Student: The target is a gamma-glutamylcyclotransferase family protein from Spirochaetia: MHTVFVYGTLKRGFRLHDHMEGARFLAEGVLHGHRMHKITWYPAICADPEYRVYGELFEVDDAILEVLDEVEDRGILYERHLKTVDVLSLNHSGSIEMSEGSGPISEQIQAFVYIYMHPLEDGLIASGRFEK

The starting binder is a nanobody, numbered sequentially along its chain: QVQLQESGGGLEQAGDSLRLSCAASGLTGPVLGSGWFRQAPGKEREFVAYILYIDGRTYYTNSVKGRFTISRDNAKNTVYLQMNSLKPEDTAVYYCARKLSVRIGGRTRPYHYWGQGTQVTVSS

This is the structural model for those sequences.
Amino acid sequence: MHTVFVYGTLKRGFRLHDHMEGARFLAEGVLHGHRMHKITWYPAICADPEYRVYGELFEVDDAILEVLDEVEDRGILYERHLKTVDVLSLNHSGSIEMSEGSGPISEQIQAFVYIYMHPLEDGLIASGRFEK
Amino acid sequence: QVQLQESGGGLEQAGDSLRLSCAASGLTGPVLGSGWFRQAPGKEREFVAYILYIDGRTYYTNSVKGRFTISRDNAKNTVYLQMNSLKPEDTAVYYCARKLSVRIGGRTRPYHYWGQGTQVTVSS
């Protein structure tokens, strides 16, 4: 089993999420030190200490990971890297948290992240949140 | 049933040009992308050039930028690699790859099919 952090079209409710069939949703997360851009209909991220990326953490088996490598054109468009992701926790009681910007970071997890292999110059998504 | 057939490999001298072709037959779904990869003796297979069909964007590994050009002829189901200014370090077996949307095990997923490879040898 592996943990993956997805920030684009593989997220729940997005165009390519069907490829996550059988994966277990763990939490929302934040990947610091990365900047997001929109290419055409999908996002890509690269290293940049001034930005952060929001996404979702999933547990996947080897079969799903193999499919994701094909979806992301691993070694062509994206490389798969192991990164530390801050876990965003929701209160177990369902209470609305008051923290602005982010809740307290109480847990970090190692997760695979697909990082773009080519220069990113246009289409900045400064919020780090890919939306429909 | 998907078959990819590379051609155009051979022995060249440094500075020469060579054009590789990759014809496809038996395509069972939409083609999402096509590319060229190479493997030199004792090394892992590496990406050389790739074209995405959805938007036509092309990608190249750094060592071939400005020298190699990928192109396609949709009518012939053929993808080309024009290799100019060849160097001895370009010596490798070159493989064509095609990414299709296919149904495997009741699931629709992307999948890369590979050719058998064609040898390119560049002498100094």
């Amino acid at each position: 089993m592996h943990t993956v952090f997805v920030y684009g079209t593989l997220k729940r409710g997005f165009r390519l999420h069907d490829h996550m069939e059988g994966a277990r949703f763990l939490a929302e997360g934040v990947l610091h030190g990365h900047r997001m851009h929109k290419i055409t209909w999908y996002p890509a991220i690269c290293a940049d200490p001034e930005y952060r990326v929001y996404g979702e953490l999933f547990e996947v088996d080897d079969a799903i990971l193999e499919v994701l490598d094909e979806v992301e054109d691993r070694g062509i468009l994206y490389e798969r890297h192991l990164k530390t992701v801050d876990v965003l926790s929701l209160n177990h009681s369902g209470s609305i948290e008051m923290s602005e910007g982010s809740g307290p970071i109480s847990e970090q997890i190692q997760a695979f992240v697909y990082i773009y292999m080519h220069p990113l110059e246009d289409g900045l998504i400064a919020s780090g949140r890919f939306e429909k | 049933q998907v078959q990819l057939q590379e051609s155009g490999g051979g022995l060249e001298q440094a500075g020469d040009s060579l054009r590789l072709s990759c014809a496809a037959s038996g395509l069972t779904g939409p083609v999402l992308g096509s590319g060229w990869f190479r493997q030199a003796p004792g090394k892992e297979r590496e990406f050389v050039a790739y074209i995405l069909y959805i938007d036509g964007r092309t990608y190249y590994t750094n060592s071939v930028k400005g020298r190699f050009t990928i192109s396609r002829d949709n009518a012939k189901n053929t993808v080309y690699l024009q290799m100019n200014s060849l160097k001895p370090e370009d010596t490798a077996v070159y493989y064509c790859a095609r990414k299709l949307s296919v149904r495997i095990g009741g699931r629709t997923r992307p999948y890369h099919y590979w050719g058998q490879g064609t040898q390119v040898t560049v002498s100094s």

Where do they meet?

Tutor: The target site includes helical residues V67, E70 and V71, strand residue Y116, and loops bearing I39 to Y42, D73, I76, L77 and H118. The binder's CDR3 faces the helix, while its CDR2 and framework cover the loops. All structures here are predictions, and every verdict on binding comes from computed assessments of their interfaces, not measurements. Each trial modifies the incumbent, the best design so far.

Student: What do Y to W at position 50 and R to H at position 109 do?

Tutor: Predicted affinity falls. Binder W50 still rests on target I76, but the shorter H109 only grazes V67, and CDR2 loses contact with target I39 and T40. Either substitution could be responsible.

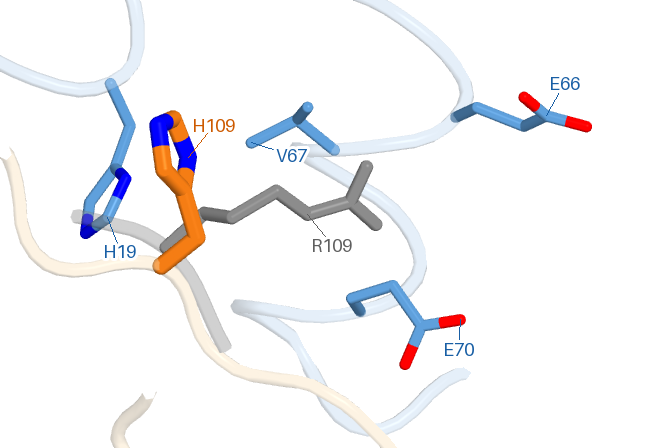
R to H at position 109 near target V67 and E70, with the old side chain gray, the new orange and target residues blue. These views use one predicted model apiece and draw its polar contacts as dashes; a bond that most other predictions lack is treated as absent in the text.

Student: And Y to D at position 50, L to F at 52 and Y to W at 59?

Tutor: This scores far below the incumbent, with no reliable binding mode. The original residues cover target I76, L77 and H118, and binder Y59 hydrogen-bonds to target Y116. Added charge or bulk may suit this largely hydrophobic patch poorly.

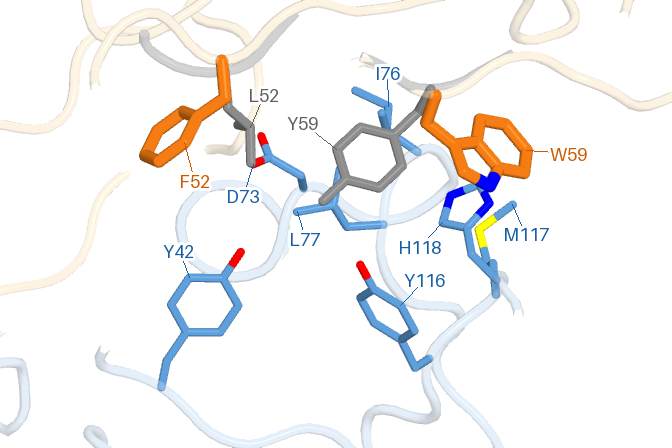
Y to W at position 59 and L to F at 52, overlaid on the earlier pose near target L77 and Y116.

Student: What about D to L at position 55, Y to D at 59 and Y to R at 111?

Tutor: Predicted affinity falls sharply, and the pose is uncertain. Binder D55 ordinarily touches target T40, while Y111 only brushes E70. Aspartate at 59 lacks the ring that covers target L77, a plausible but unisolated cause.

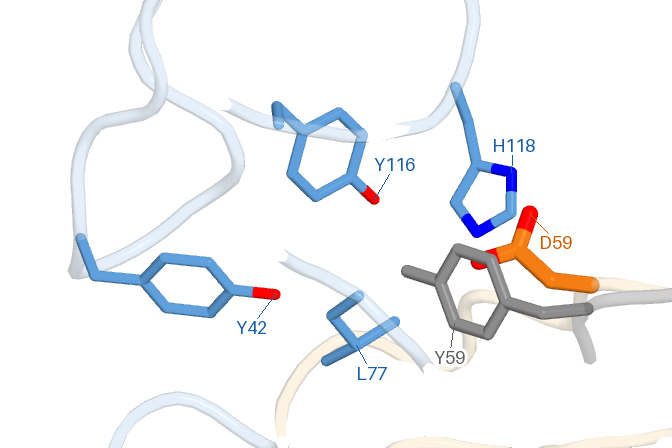
Y to D at position 59 near target L77, Y116 and H118.

Student: Next, L to M at position 52 and R to G at 107?

Tutor: They are expected to reduce affinity. Methionine keeps the contact with target L77, but glycine gives up a light touch on target D18, H19 and E21. CDR2's links to target I39, T40 and Y116 also disappear.

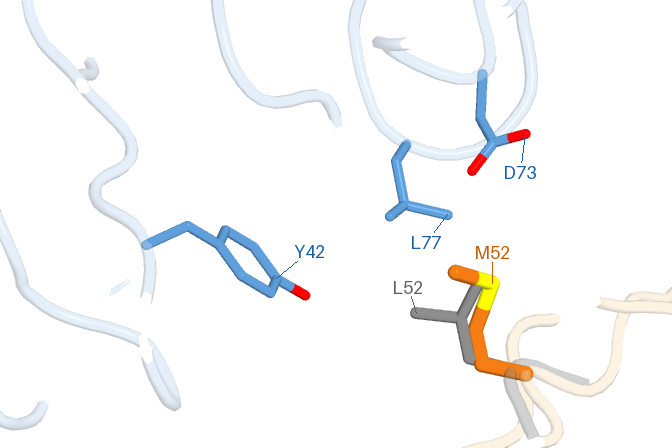
L to M at position 52 near target L77.

Student: Y to L at position 50, with Y to R at 111?

Tutor: The pair is predicted to destabilize the complex greatly, leaving its geometry unresolved. Leucine may fit target I76 less well than tyrosine, but R111 appears in an earlier large loss too.

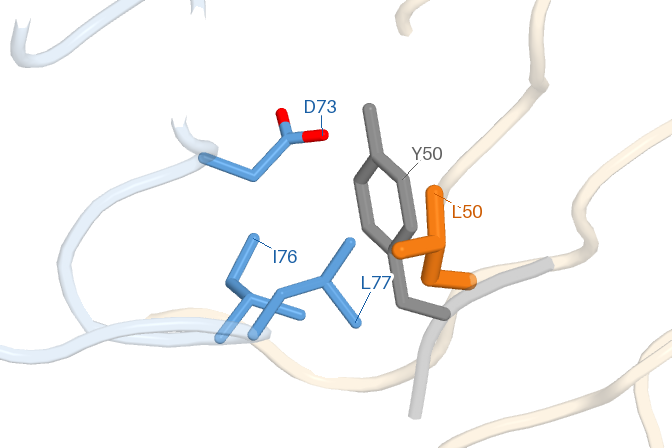
Y to L at position 50 near target D73 and I76.

Student: How about K to R at position 99, Y to H at 111 and H to F at 112?

Tutor: This trial scores far below the incumbent, without a trustworthy pose. Binder K99 normally pairs with target D73 and hydrogen-bonds to E70's backbone, while H112 also bonds to E70. Phenylalanine cannot donate that bond, and arginine may not fit lysine's place.

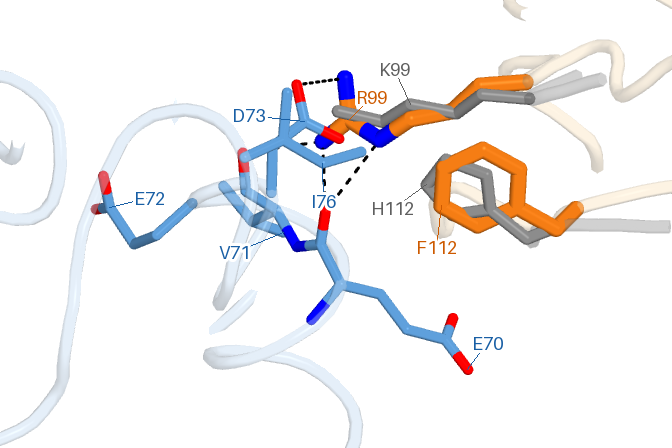
K to R at position 99 and H to F at 112 near target E70 and D73.

Student: R to L at position 103 alone?

Tutor: Predicted affinity is essentially unchanged. Neither side chain makes lasting contact with the target.

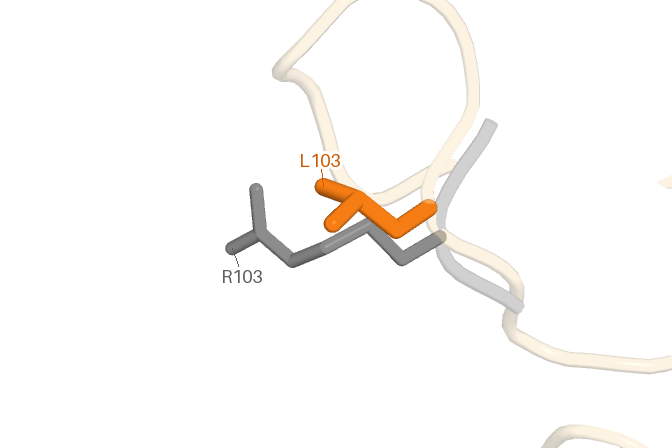
R to L at position 103, with no target residue close enough to draw.

Student: And P to G at position 110?

Tutor: That is expected to reduce affinity greatly, and no convincing pose emerges. Binder P110 lies against target E70 and V71. Glycine removes that surface and probably loosens CDR3.

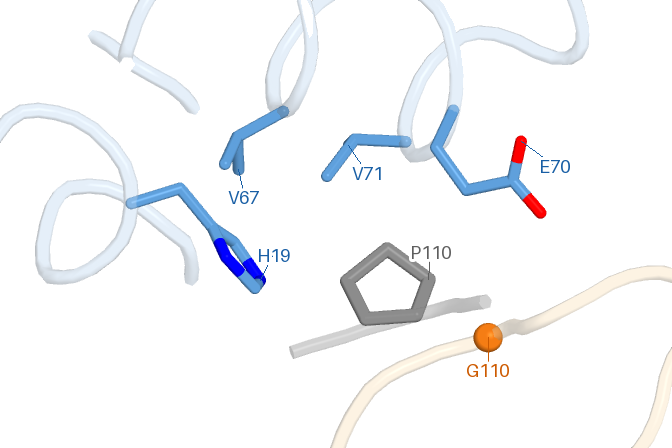
P to G at position 110 near target E70 and V71.

Student: T to S at position 108, with H to R at 112?

Tutor: Predicted affinity falls steeply, and the binder's placement is doubtful. Binder T108 only skims target H19, and arginine should suit the acidic E70 that H112 contacts, so the contacts don't explain it.

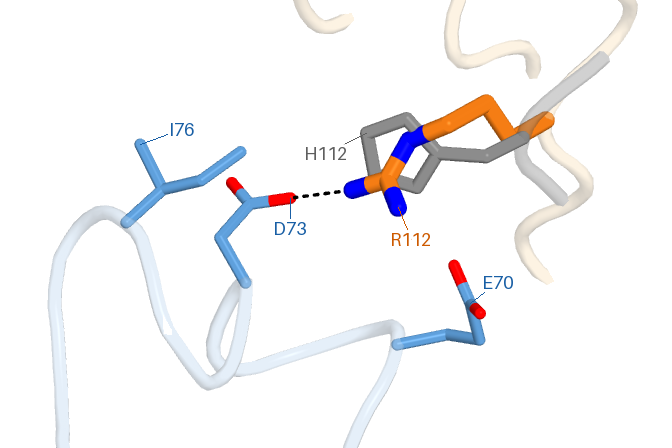
H to R at position 112 near target E70 and D73.

Student: What of G to S at position 29, Y to W at 53 and H to R at 112?

Tutor: The variant scores below the incumbent. Binder R112 replaces histidine's hydrogen bond with salt bridges to target E70 and D73. Binder Y50 gains a hydrogen bond to D73, while K99 packs less against it. Positions 29 and 53 make no lasting target contact, so any cost there is presumably indirect.

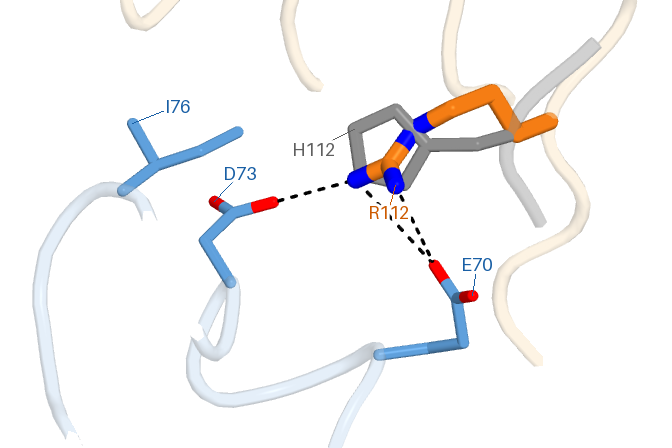
H to R at position 112 beside target E70, D73 and I76.

Student: G to D at position 29, Y to L at 111 and H to R at 112?

Tutor: This scores level with the incumbent. The same salt bridges form, binder L111 loses a faint contact with target E70, and D29 stays clear. Extra charge pairs don't guarantee a predicted gain.

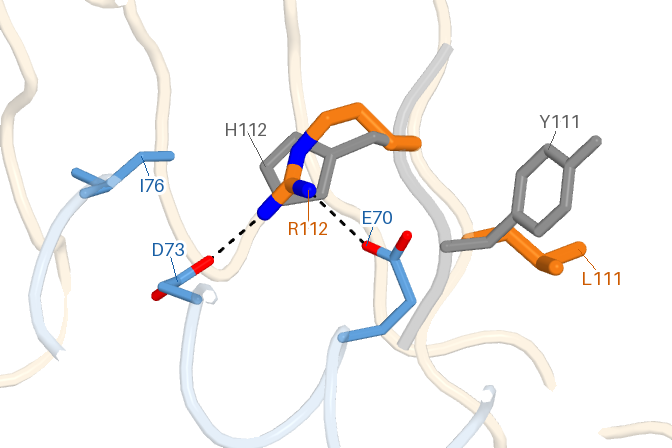
H to R at position 112 and Y to L at 111 near target E70 and D73.

Student: What does I to T at position 54 do?

Tutor: Predicted affinity rises, and this becomes the incumbent. Threonine has less contact with target W41 than isoleucine, but neighboring binder D55 gains a hydrogen bond to target Y42. A smaller, polar residue may let CDR2 settle better.

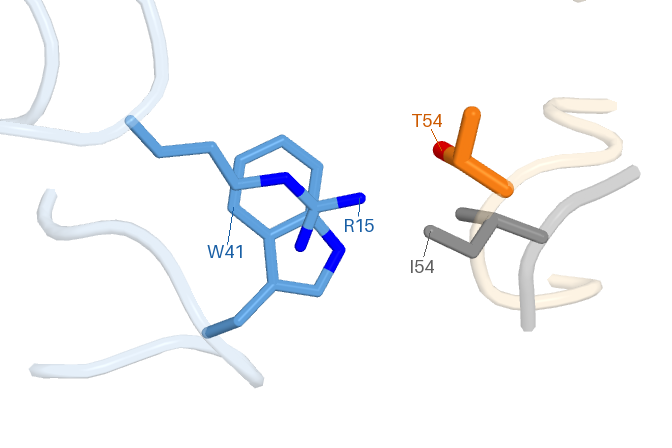
I to T at position 54 near target R15 and W41.

Student: Then T to E at position 54 and G to N at 56?

Tutor: Together they are predicted to stabilize the complex, and both carry forward. Binder E54 reaches target W41, packing and hydrogen-bonding there, while N56 makes no lasting contact. Binder R57 takes over the bond to target Y42, and R107 pairs with target E21, though contacts with I39 and T40 lapse. E54 is the likelier contributor, but isn't isolated.

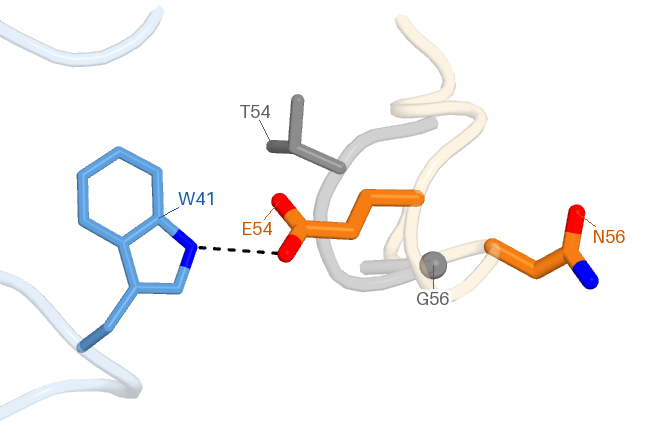
T to E at position 54 and G to N at 56 near target W41.

Student: E to I at position 54, R to E at 57 and H to R at 112?

Tutor: These are expected to reduce affinity. Binder R112 again bridges target E70 and D73, and I54 packs against W41, but CDR2's hydrogen bonds to target W41, Y42 and Y116 vanish. Those losses may outweigh the bridges.

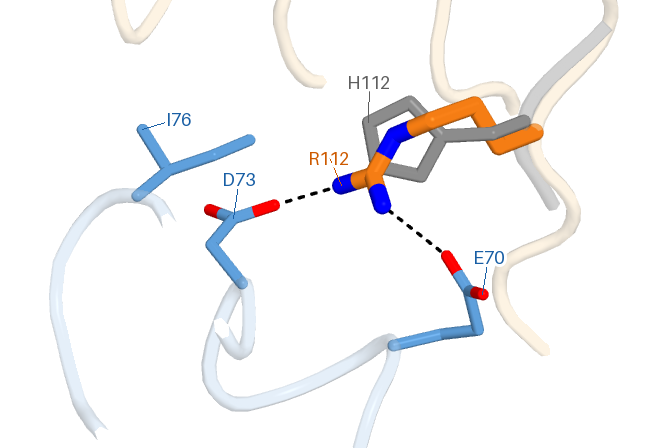
H to R at position 112 near target E70, D73 and I76.

Student: G to Y at position 29, with R to L at 103?

Tutor: Predicted affinity falls drastically, with no dependable pose. Neither position has lasting target contact in the incumbent. Since L103 alone is neutral in the starting design, bulky Y29 may be distorting CDR1.

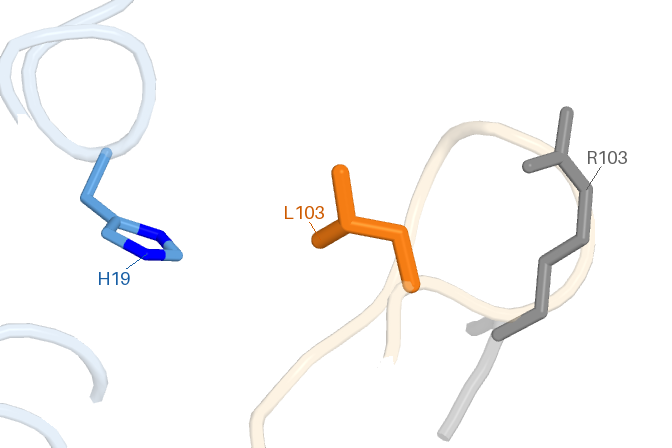
R to L at position 103, overlaid on the earlier pose near target H19.

Student: Y to K at position 111?

Tutor: It scores about even with the incumbent. Lysine, like tyrosine, merely brushes target E70, and a new hydrogen bond from binder K99 to target V71's backbone brings no evident benefit.

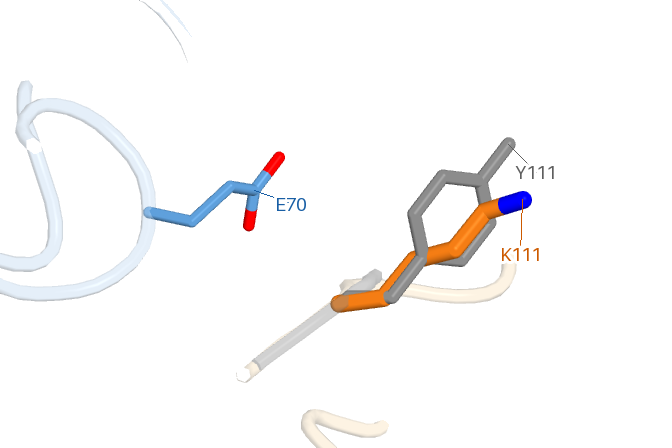
Y to K at position 111 near target E70.

Student: R to Y at position 107 and Y to V at 111?

Tutor: They are predicted to destabilize the complex. Binder V111 keeps the marginal contact with target E70, but uncharged Y107 loses the salt bridge to target E21, the likelier cost.

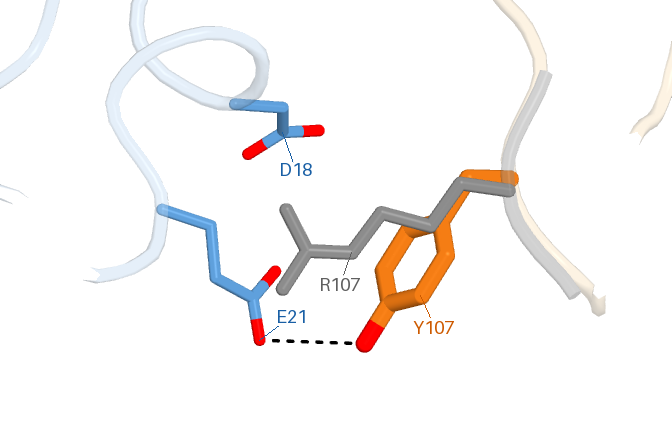
R to Y at position 107 near target D18 and E21.

Student: And G to A at position 33, T to L at 58 and H to R at 112?

Tutor: This scores above the incumbent and replaces it. Binder R112 bridges target E70 and D73, and Y50 bonds to D73. Binder E54 trades its hydrogen bond to target W41 for a salt bridge with target R15, and R57 releases Y42. Binder A33 and L58 make no lasting contact but may support the loops. Given R112's mixed results, credit belongs to the combination.

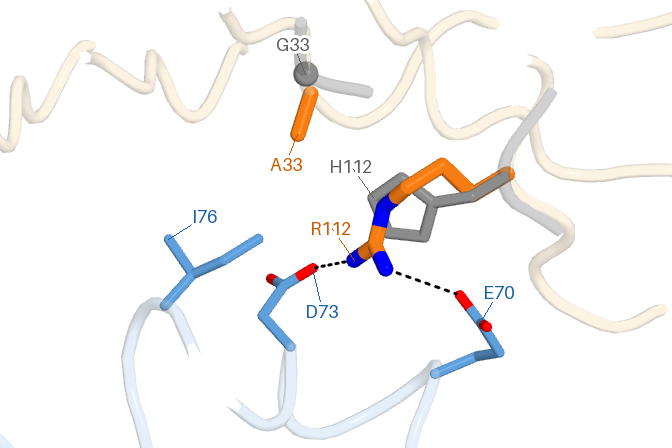
H to R at position 112 and G to A at 33, with target E70, D73 and I76.

Student: Which design is best overall?

Tutor: That last one, carrying A33, E54, N56, L58 and R112. It scores far above the start, with a confidently predicted interface: QVQLQESGGGLEQAGDSLRLSCAASGLTGPVLASGWFRQAPGKEREFVAYILYEDNRLYYTNSVKGRFTISRDNAKNTVYLQMNSLKPEDTAVYYCARKLSVRIGGRTRPYRYWGQGTQVTVSS

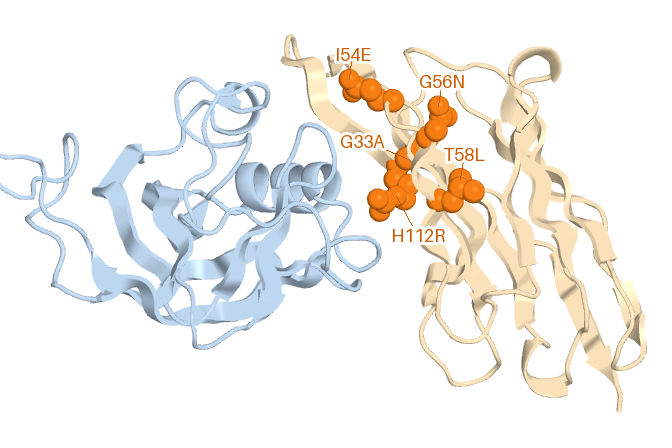
The final complex, with the target pale blue, the binder pale orange and changed side chains as orange spheres.

Student: So what does this target want?

Tutor: The predictions favor aromatic and hydrophobic cover for target I76, L77 and H118, from binder F37, F47, Y50, L52 and Y59. They favor positive partners for its acids: binder K99 at D73, R107 at E21 and, in the right combination, R112 at E70 and D73. Binder P110 belongs against target E70 and V71. Near target R15 and T40 to Y42, polar side chains are favored, with E at binder position 54 and D at 55.

Positions 103 and 111 tolerate some change. Avoid glycine at 110, and be wary of replacing Y50, Y59 or R107 or putting a large ring at 29, though those warnings come from combined substitutions.